The starting design is a 68-residue helical minibinder, and it has no well-defined position on its target, a flavodoxin-like domain-containing protein from a Spirochaetota bacterium. Every structure and every change in binding described here is computed, not measured.

Target sequence: MSNVLIVYHTFTGKTEKMAKSVAEGVRSVQGAEVTLKKAAETDPEEFVQADAVAFGAPNTFGGMAGVLQEFFERAWAVHEKTSGKPAVAFTCEMPDETGALKEIEKFFSFYGLQAASEGIAAPGDAGEKELAECKKLGQRLGEASKK

Starting binder sequence: SRRRPLFMVAVTAHDVKEGILPWRREVQEELADLLAAAGDEEGARRVREAKTKEEAVRIAEERVKELQ

The predicted pose of the binder on its target:
């Protein structure tokens, strides 16, 4: 049984809606289970113990939300223990022209993570199309979490 | 708090070392400025004066380890 951790921050519930759709995708994969946690409430040891991870945050003023960045700062203490995990990213609230998705994905190198799929950026509130893509993202991550 | 600037020193040094961030004067100055923001004026001076990418990265990693 693999364990997928979804770490996210949400201002208005929009990122949480995407995170729940990613979780639904993971749950559809036999042999994968999922834990959905807000970044502020996630202990870095949970990142270490997960077989795969997803990171989600709203796009705030042209960047990743500070709460998710703070999680990465806290995870620094364990950064030598996170290598090799499949990972994905997702954002919403604004078009990704400002690079918030790429900003999250840049931390993949530092933590030794392997992108399991292209990330998803909803330009505002995620509609049916973006949520369906989030479910597919979760399925890909769930499959990648299995050896 | 010096934690955030110091974390960004570690990430910047990693990105330079891995070839993700091209080495140039602006990056050298940013690395030094981050050390100064962490309260490490001596480390900042040494990075500014470094003659090579490898020297600057080594100094930055050393200072992070000492100050972390």
């Amino acid at each position: 049984m693999s364990n997928v951790l979804i770490v996210y921050h949400t201002f208005t519930g929009k990122t949480e809606k995407m995170a729940k759709s990613v979780a639904e995708g993971v749950r559809s994969v036999q042999g994968a289970e999922v834990t959905l946690k807000k970044a502020a409430e996630t202990d870095p040891e949970e990142f270490v113990q997960a077989d795969a991870v997803a990171f989600g945050a709203p796009n705030t003023f042209g960047g990743m939300a500070g709460v998710l960045q703070e999680f990465f700062e806290r995870a620094w203490a364990v950064h030598e223990k996170t290598s090799g995990k499949p990972a994905v990213a997702f954002t919403c609230e604004m078009p990704d022209e400002t690079g918030a998705l790429k900003e999250i994905e840049k931390f993949f190198s530092f933590y030794g993570l392997q992108a399991a799929s292209e990330g998803i950026a909803a330009p505002g509130d995620a509609g049916e199309k973006e949520l369906a893509e989030c479910k597919k993202l979760g399925q890909r991550l769930g499959e990648a979490s299995k050896k | 708090s010096r934690r955030r600037p110091l974390f960004m020193v570690a990430v910047t040094a990693h990105d330079v070392k891995e070839g993700i961030l091209p080495w140039r004067r602006e990056v050298q100055e940013e690395l030094a400025d981050l050390l100064a923001a962490a309260g490490d004026e001596e480390g900042a001076r040494r990075v500014r004066e470094a003659k090579t990418k490898e020297e600057a990265v080594r100094i930055a990693e050393e200072r992070v380890k000492e100050l972390q």

Each round makes one or more replacements in the baseline, the best design so far, and compares the variant with it.

## Round 1: position 11

The valine 11 to alanine variant probably binds the target worse. The replacement trims a branched hydrophobic side chain in the binder's first helix to a methyl group. Neither version has a reliable placement on the target, so no contact explains the decline.

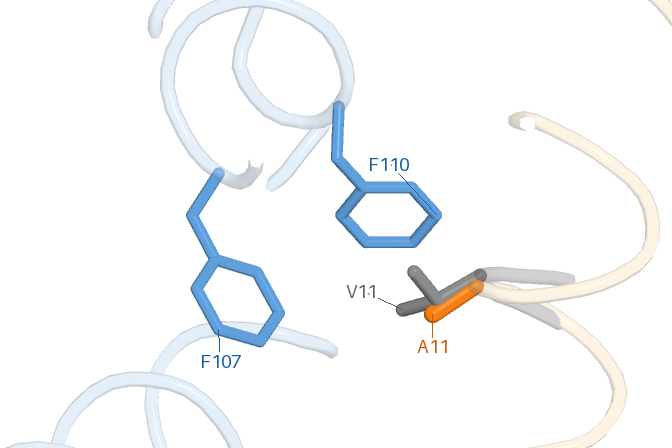
Valine 11 to alanine near target Phe107 and Phe110, with the old side chain in gray, the new one in orange and target residues in blue. Only one of the repeated predictions is pictured each time, with dashes for its possible hydrogen bonds; a bond that most other predictions lack is treated as absent in the text.

## Round 2: position 11

Here valine 11 to proline lowers predicted binding. Proline lacks the backbone NH that a helix uses for hydrogen bonding, so it may disturb the first helix. That is an inference from general chemistry, since the binder's position stays uncertain.

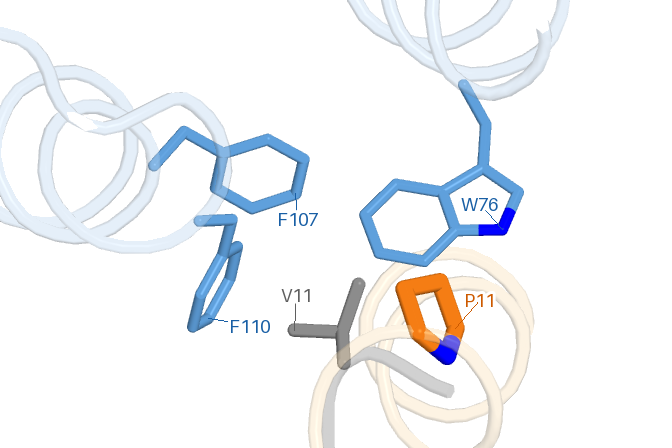
Valine 11 to proline, with target Trp76, Phe107 and Phe110.

## Round 3: positions 7 and 14

The variant with phenylalanine 7 to tyrosine and histidine 14 to leucine shows poorer predicted binding. Within the first helix, one ring gains a hydroxyl and a polar ring gives way to an aliphatic side chain. No dependable arrangement emerges, and the two effects cannot be separated.

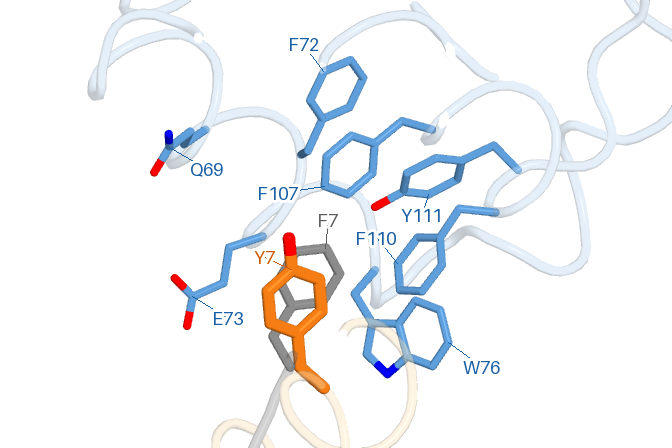
Phenylalanine 7 to tyrosine, with target residues including Phe72, Trp76, Phe107 and Phe110.

## Round 4: positions 7 and 68

Taken together, phenylalanine 7 to glycine and glutamine 68 to arginine are a predicted setback. Glycine removes an aromatic ring and tends to loosen a helix, while arginine adds positive charge at the binder's C-terminus. Either could matter, and there is still no trustworthy interface to inspect.

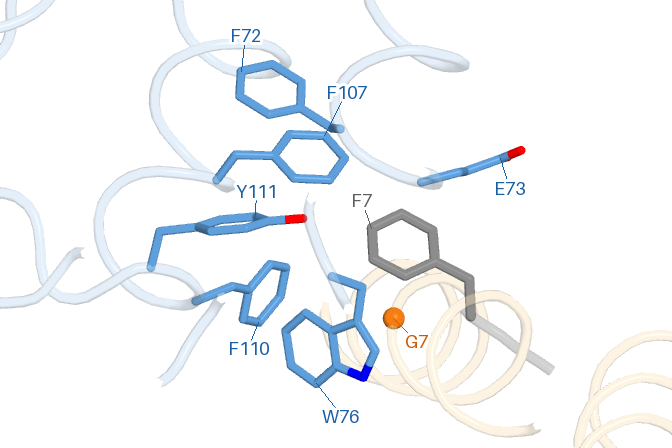
Phenylalanine 7 to glycine, with target residues including Phe72, Trp76, Phe107 and Phe110.

## Round 5: position 15

The aspartate 15 to tryptophan variant probably binds the target better. The binder now takes up a defined position, with Trp15, in its first helix, resting against target Lys106 and Phe107 and hydrogen bonding to the backbone of Lys106.

Tryptophan plausibly suits this spot because its broad indole can cover both a phenyl ring and the hydrocarbon stem of a lysine, while its NH can donate a hydrogen bond. Aspartate offers neither feature. This variant becomes the baseline.

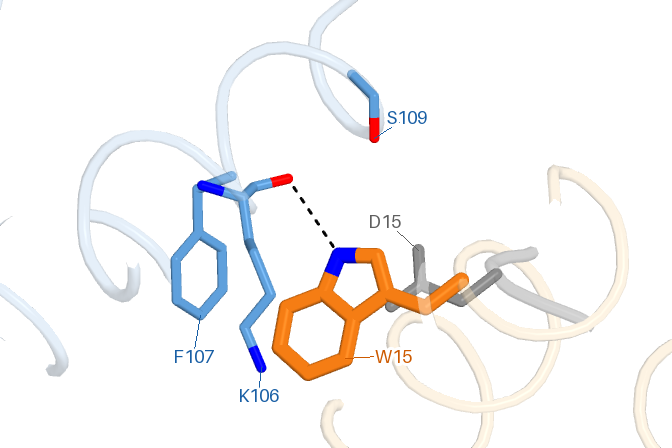
Aspartate 15 to tryptophan, with target Lys106, Phe107 and Ser109.

## Round 6: positions 3 and 33

Here arginine 3 to asparagine and aspartate 33 to asparagine raise predicted binding sharply. Before the change, Arg3 in the first helix hydrogen bonds to the backbone of target Glu73 and leans on target Trp76, whereas Asn3 only grazes Trp76. Position 33, in the second helix, has no consistent contact with the target in either form.

These contacts do not account for the gain, and neither replacement can take the credit alone. Both enter the baseline.

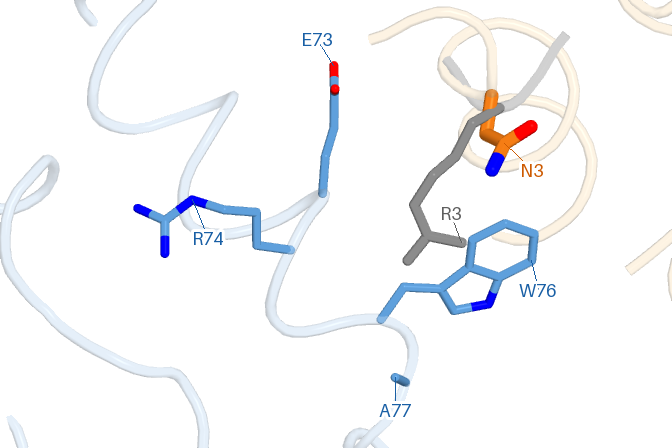
Arginine 3 to asparagine, with target Glu73, Arg74, Trp76 and Ala77.

## Round 7: position 21

The leucine 21 to glutamate variant shows better predicted binding. Leu21, in the loop after the first helix, makes no lasting contact with the target, but Glu21 forms a salt bridge with target Lys106. That lysine now has the binder's Trp15 packed against it and a carboxylate paired with its charged tip, which likely explains the gain. Glu21 joins the baseline.

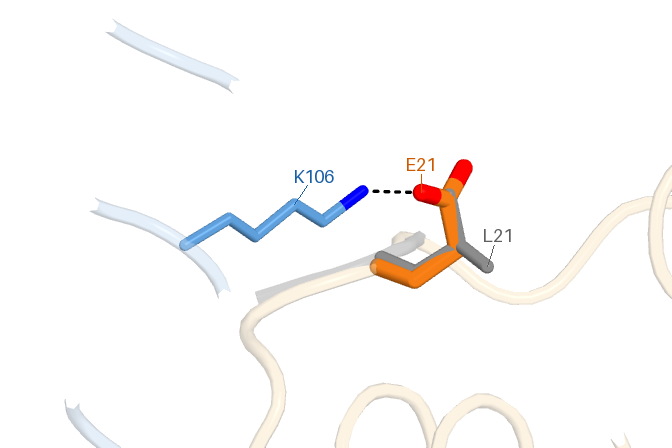
Leucine 21 to glutamate, with target Lys106.

## Round 8: position 15

For tryptophan 15 to alanine, the prediction is a large setback. The hydrogen bond to target Lys106 and the packing against Lys106 and Phe107 disappear, and Ala15 meets target Phe110 instead.

The whole binder shifts. Its Val11 and His14 move onto target Trp76, and its Ile20 onto Ser109, while its Leu6 leaves Trp76 and its Phe7 and Ala10 leave Phe110. Trp15 therefore seems to hold the entire helix in register. The baseline keeps it.

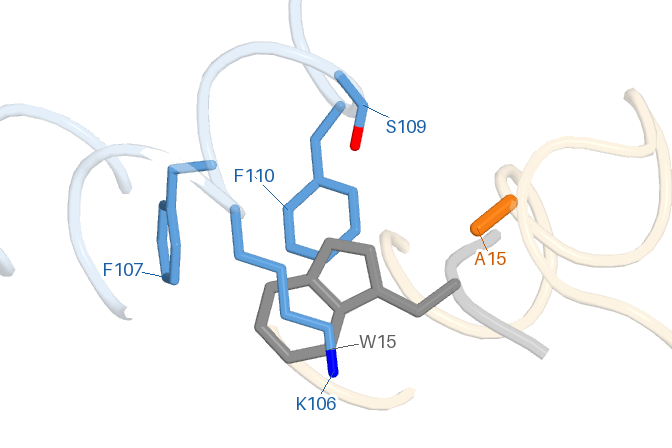
Tryptophan 15 to alanine, with target Lys106, Phe107, Ser109 and Phe110.

## Round 9: position 15

The tryptophan 15 to glutamine variant probably binds the target far worse. The binder loses the defined position it has when Trp15 lies on target Lys106 and Phe107. Glutamine can donate a hydrogen bond too, so that ability apparently does not suffice without a large nonpolar surface.

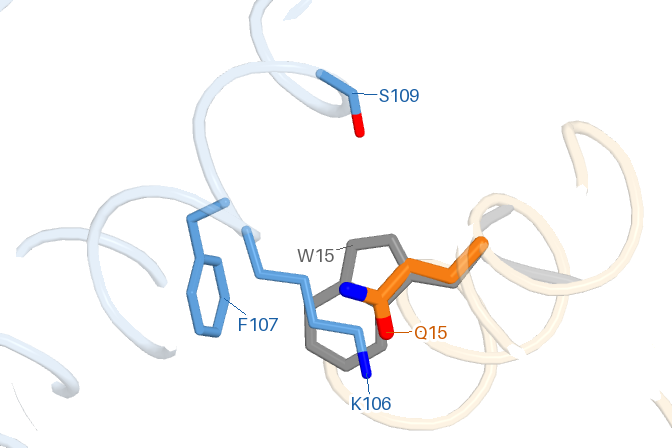
Tryptophan 15 to glutamine, laid onto the baseline's pose, with target Lys106, Phe107 and Ser109.

## Round 10: position 7

Here phenylalanine 7 to aspartate lowers predicted binding steeply. In the baseline, the binder's Phe7 nestles among target Phe72, Glu73, Trp76, Phe107 and Phe110, a largely aromatic patch. With Asp7, the binder cannot be placed reliably. A short, charged side chain would fill little of this space, be costly to bury and risk repulsion from Glu73.

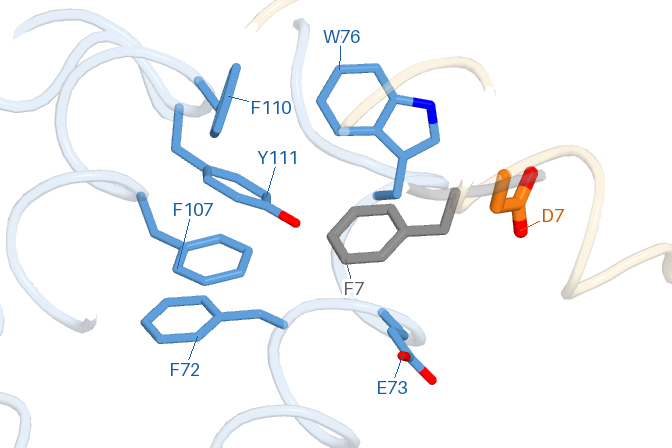
Phenylalanine 7 to aspartate, with target residues including Phe72, Glu73, Trp76, Phe107 and Phe110.

## Round 11: positions 7 and 21

The variant with phenylalanine 7 to leucine and glutamate 21 to arginine shows much poorer predicted binding, and its position becomes uncertain. Leucine is hydrophobic but lacks the flat ring that Phe7 sets into the target's aromatic patch. Arginine puts a positive charge where Glu21 pairs with target Lys106. Both are plausible liabilities, and their shares are unknown.

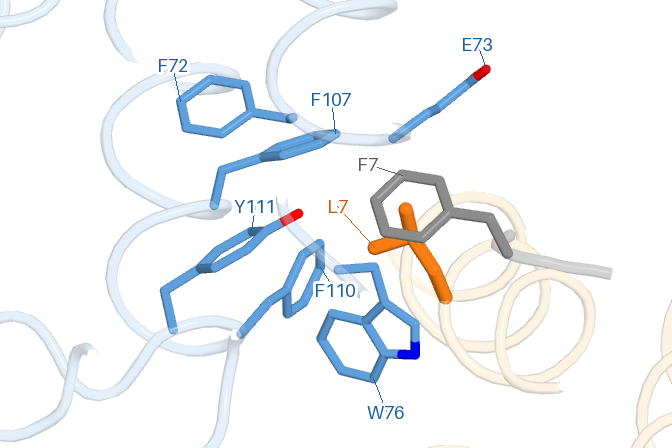
Phenylalanine 7 to leucine, with target residues including Phe72, Trp76, Phe107 and Phe110.

## Round 12: positions 7 and 11

The pairing of phenylalanine 7 to glutamine with valine 11 to isoleucine is a large predicted setback. In the baseline, binder residues Phe7 and Val11 sit one helical turn apart, and both touch target Phe107 and Phe110. The variant has no settled placement. A polar amide may suit the aromatic patch poorly, or the larger isoleucine may crowd it, and this round cannot say which.

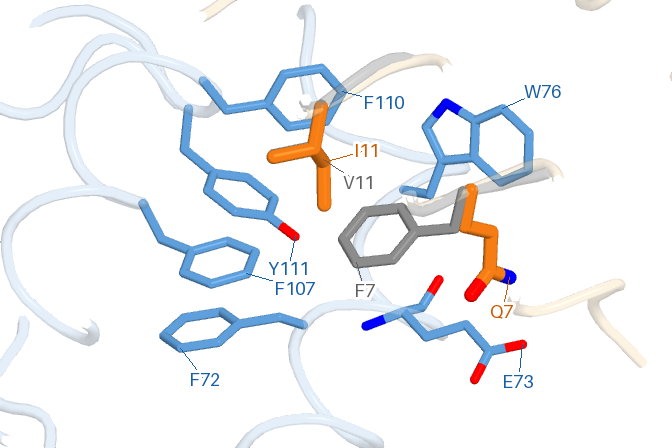
Phenylalanine 7 to glutamine and valine 11 to isoleucine, laid onto the baseline's pose, with target residues including Trp76, Phe107 and Phe110.

## Round 13: positions 15 and 33

The variant with tryptophan 15 to leucine and asparagine 33 to aspartate probably binds the target worse. Leu15 still rests on target Lys106, but the backbone hydrogen bond and the contact with Phe107 are gone. Position 33 again has no regular partner on the target.

The decline is milder than with alanine or glutamine at position 15, suggesting that hydrophobic bulk does part of tryptophan's job, although the accompanying Asp33 clouds the comparison.

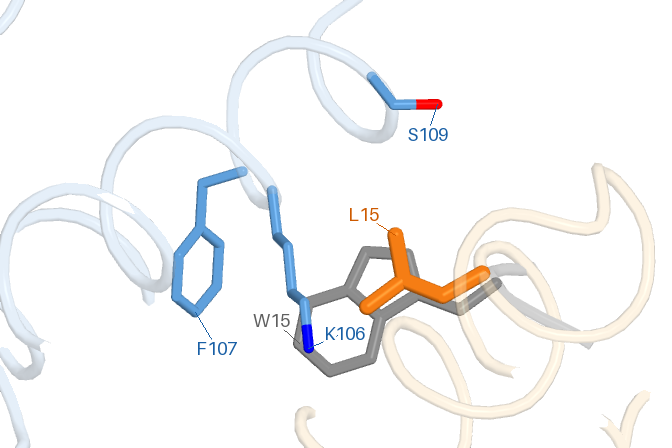
Tryptophan 15 to leucine, with target Lys106, Phe107 and Ser109.

## Round 14: positions 6 and 7

Here leucine 6 to phenylalanine and phenylalanine 7 to valine lower predicted binding severely. The baseline has Leu6 against target Trp76 and Phe7 in the aromatic patch, while the variant finds no clear position. Neighboring residues in a helix point about 100 degrees apart, so a ring at position 6 is unlikely to stand in for one at position 7. The individual effects remain unresolved.

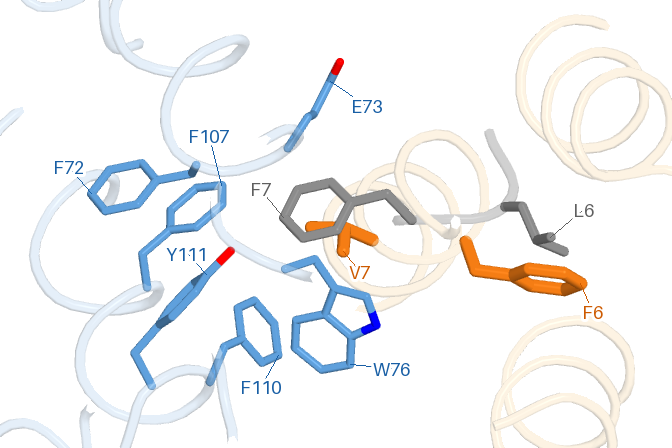
Phenylalanine 7 to valine and leucine 6 to phenylalanine, with target residues including Phe72, Trp76, Phe107 and Phe110.

## Round 15: position 3

The asparagine 3 to arginine variant shows essentially unchanged predicted binding. Either side chain only brushes target Glu73 and Trp76, and the baseline retains Asn3.

Undoing half of round 6 thus costs little. This hints that Asn33 matters more to that gain, but the binder has since acquired Glu21, and no round changes position 33 alone.

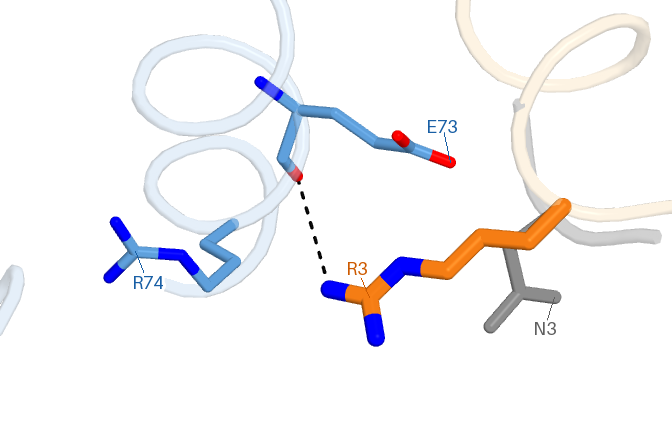
Asparagine 3 to arginine, with target Glu73 and Arg74.

## Round 16: positions 11 and 15

Combining valine 11 to isoleucine with tryptophan 15 to glutamate gives a large predicted setback. Val11 no longer anchors against target Phe107 and Phe110, nor Trp15 against Lys106 and Phe107, and the variant's placement is unreliable. Glutamate might seem a good partner for Lys106, but the earlier rounds suggest that position 15 needs nonpolar area. Isoleucine's own effect stays unknown.

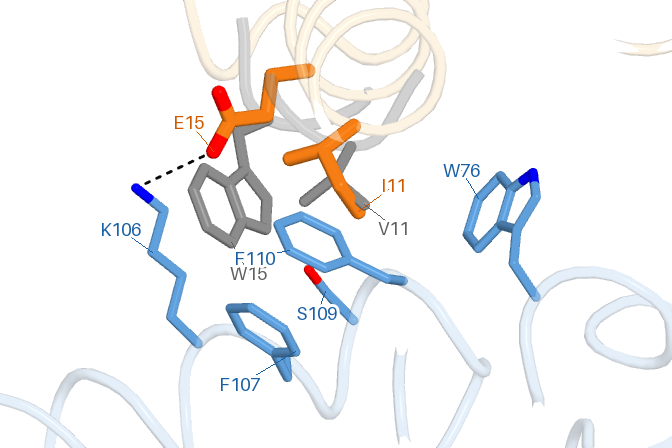
Tryptophan 15 to glutamate and valine 11 to isoleucine, with target Trp76, Lys106, Phe107, Ser109 and Phe110.

## Round 17: position 7

The phenylalanine 7 to tyrosine variant probably binds the target worse. Tyr7 keeps the contacts with target Phe72, Glu73 and Trp76 but loses those with Phe107 and Phe110. The added hydroxyl may be too bulky or too polar for the ring to seat fully. Still, the loss is smaller than with aspartate, consistent with a preference for an aromatic ring.

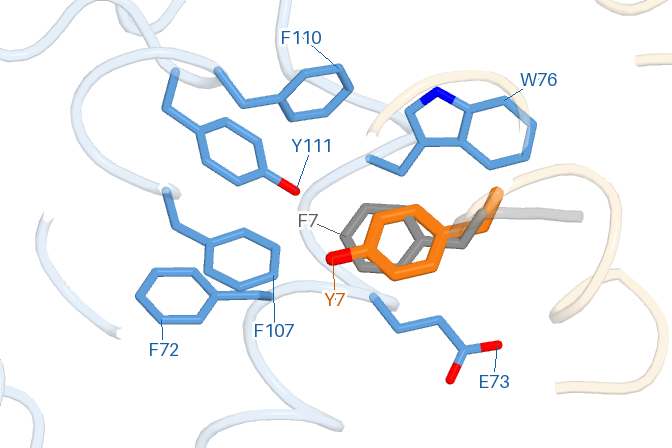
Phenylalanine 7 to tyrosine, with target residues including Phe72, Glu73, Trp76, Phe107 and Phe110.

## Round 18: position 7

Here phenylalanine 7 to valine lowers predicted binding greatly. Of the target residues that surround Phe7, Val7 reaches only Trp76, and the binder slides. Its Met8 picks up target Glu73, while its Leu6 loses Trp76 and its Ala10 loses both Trp76 and Phe110. Valine is apparently too short to fill the patch despite being hydrophobic, and it could by itself account for a loss like that in round 14.

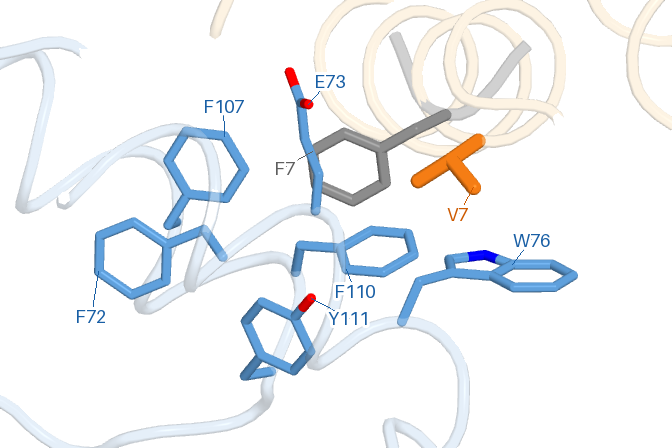
Phenylalanine 7 to valine, with target residues including Phe72, Trp76, Phe107 and Phe110.

## The resulting design

The best design is the baseline from round 7, carrying Asn3, Trp15, Glu21 and Asn33. It is predicted to bind far better than the start, through a confidently modelled interface.

Final binder sequence: SRNRPLFMVAVTAHWVKEGIEPWRREVQEELANLLAAAGDEEGARRVREAKTKEEAVRIAEERVKELQ

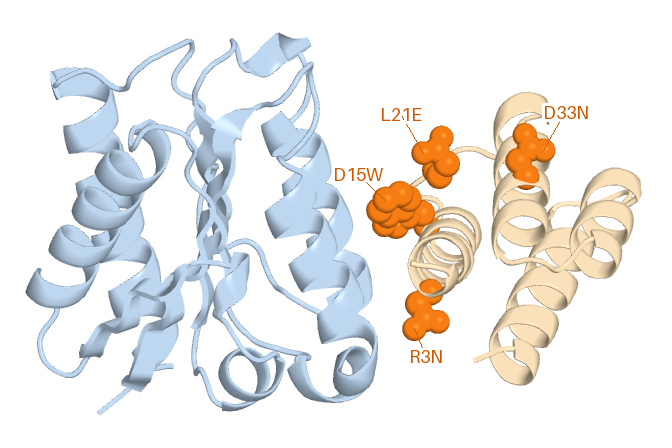
The whole final complex, with the target in pale blue, the binder in pale orange and side chains that differ from the start as orange spheres.

## What this target wants

The predictions favor a helix laid across the target's aromatic helical surface, with hydrophobic residues in the middle and polar contacts at the edges. Binder Leu6, Met8, Ala10 and Val11 help cover target Trp76, Phe107 and Phe110, and binder Val64 and Gln68 also meet Trp76. At the edges, binder Arg4 forms a salt bridge with target Glu73, His14 hydrogen bonds to target Ser109, and Ile20 rests on target Lys106. Most of these supporting positions are never varied alone.

The clearest predicted preferences are phenylalanine at position 7, filling the patch formed by target Phe72, Trp76, Phe107 and Phe110; tryptophan at position 15, covering Lys106 and Phe107 and donating a backbone hydrogen bond; and glutamate at position 21, pairing with Lys106. Position 3 accepts asparagine or arginine, and Asn33 is worth keeping though its role is unexplained.

The predictions argue against small, polar or charged side chains at positions 7 and 15, and even against tyrosine's extra hydroxyl at position 7. On weaker evidence, they also disfavor alanine or proline in place of Val11, and a positive charge at position 21.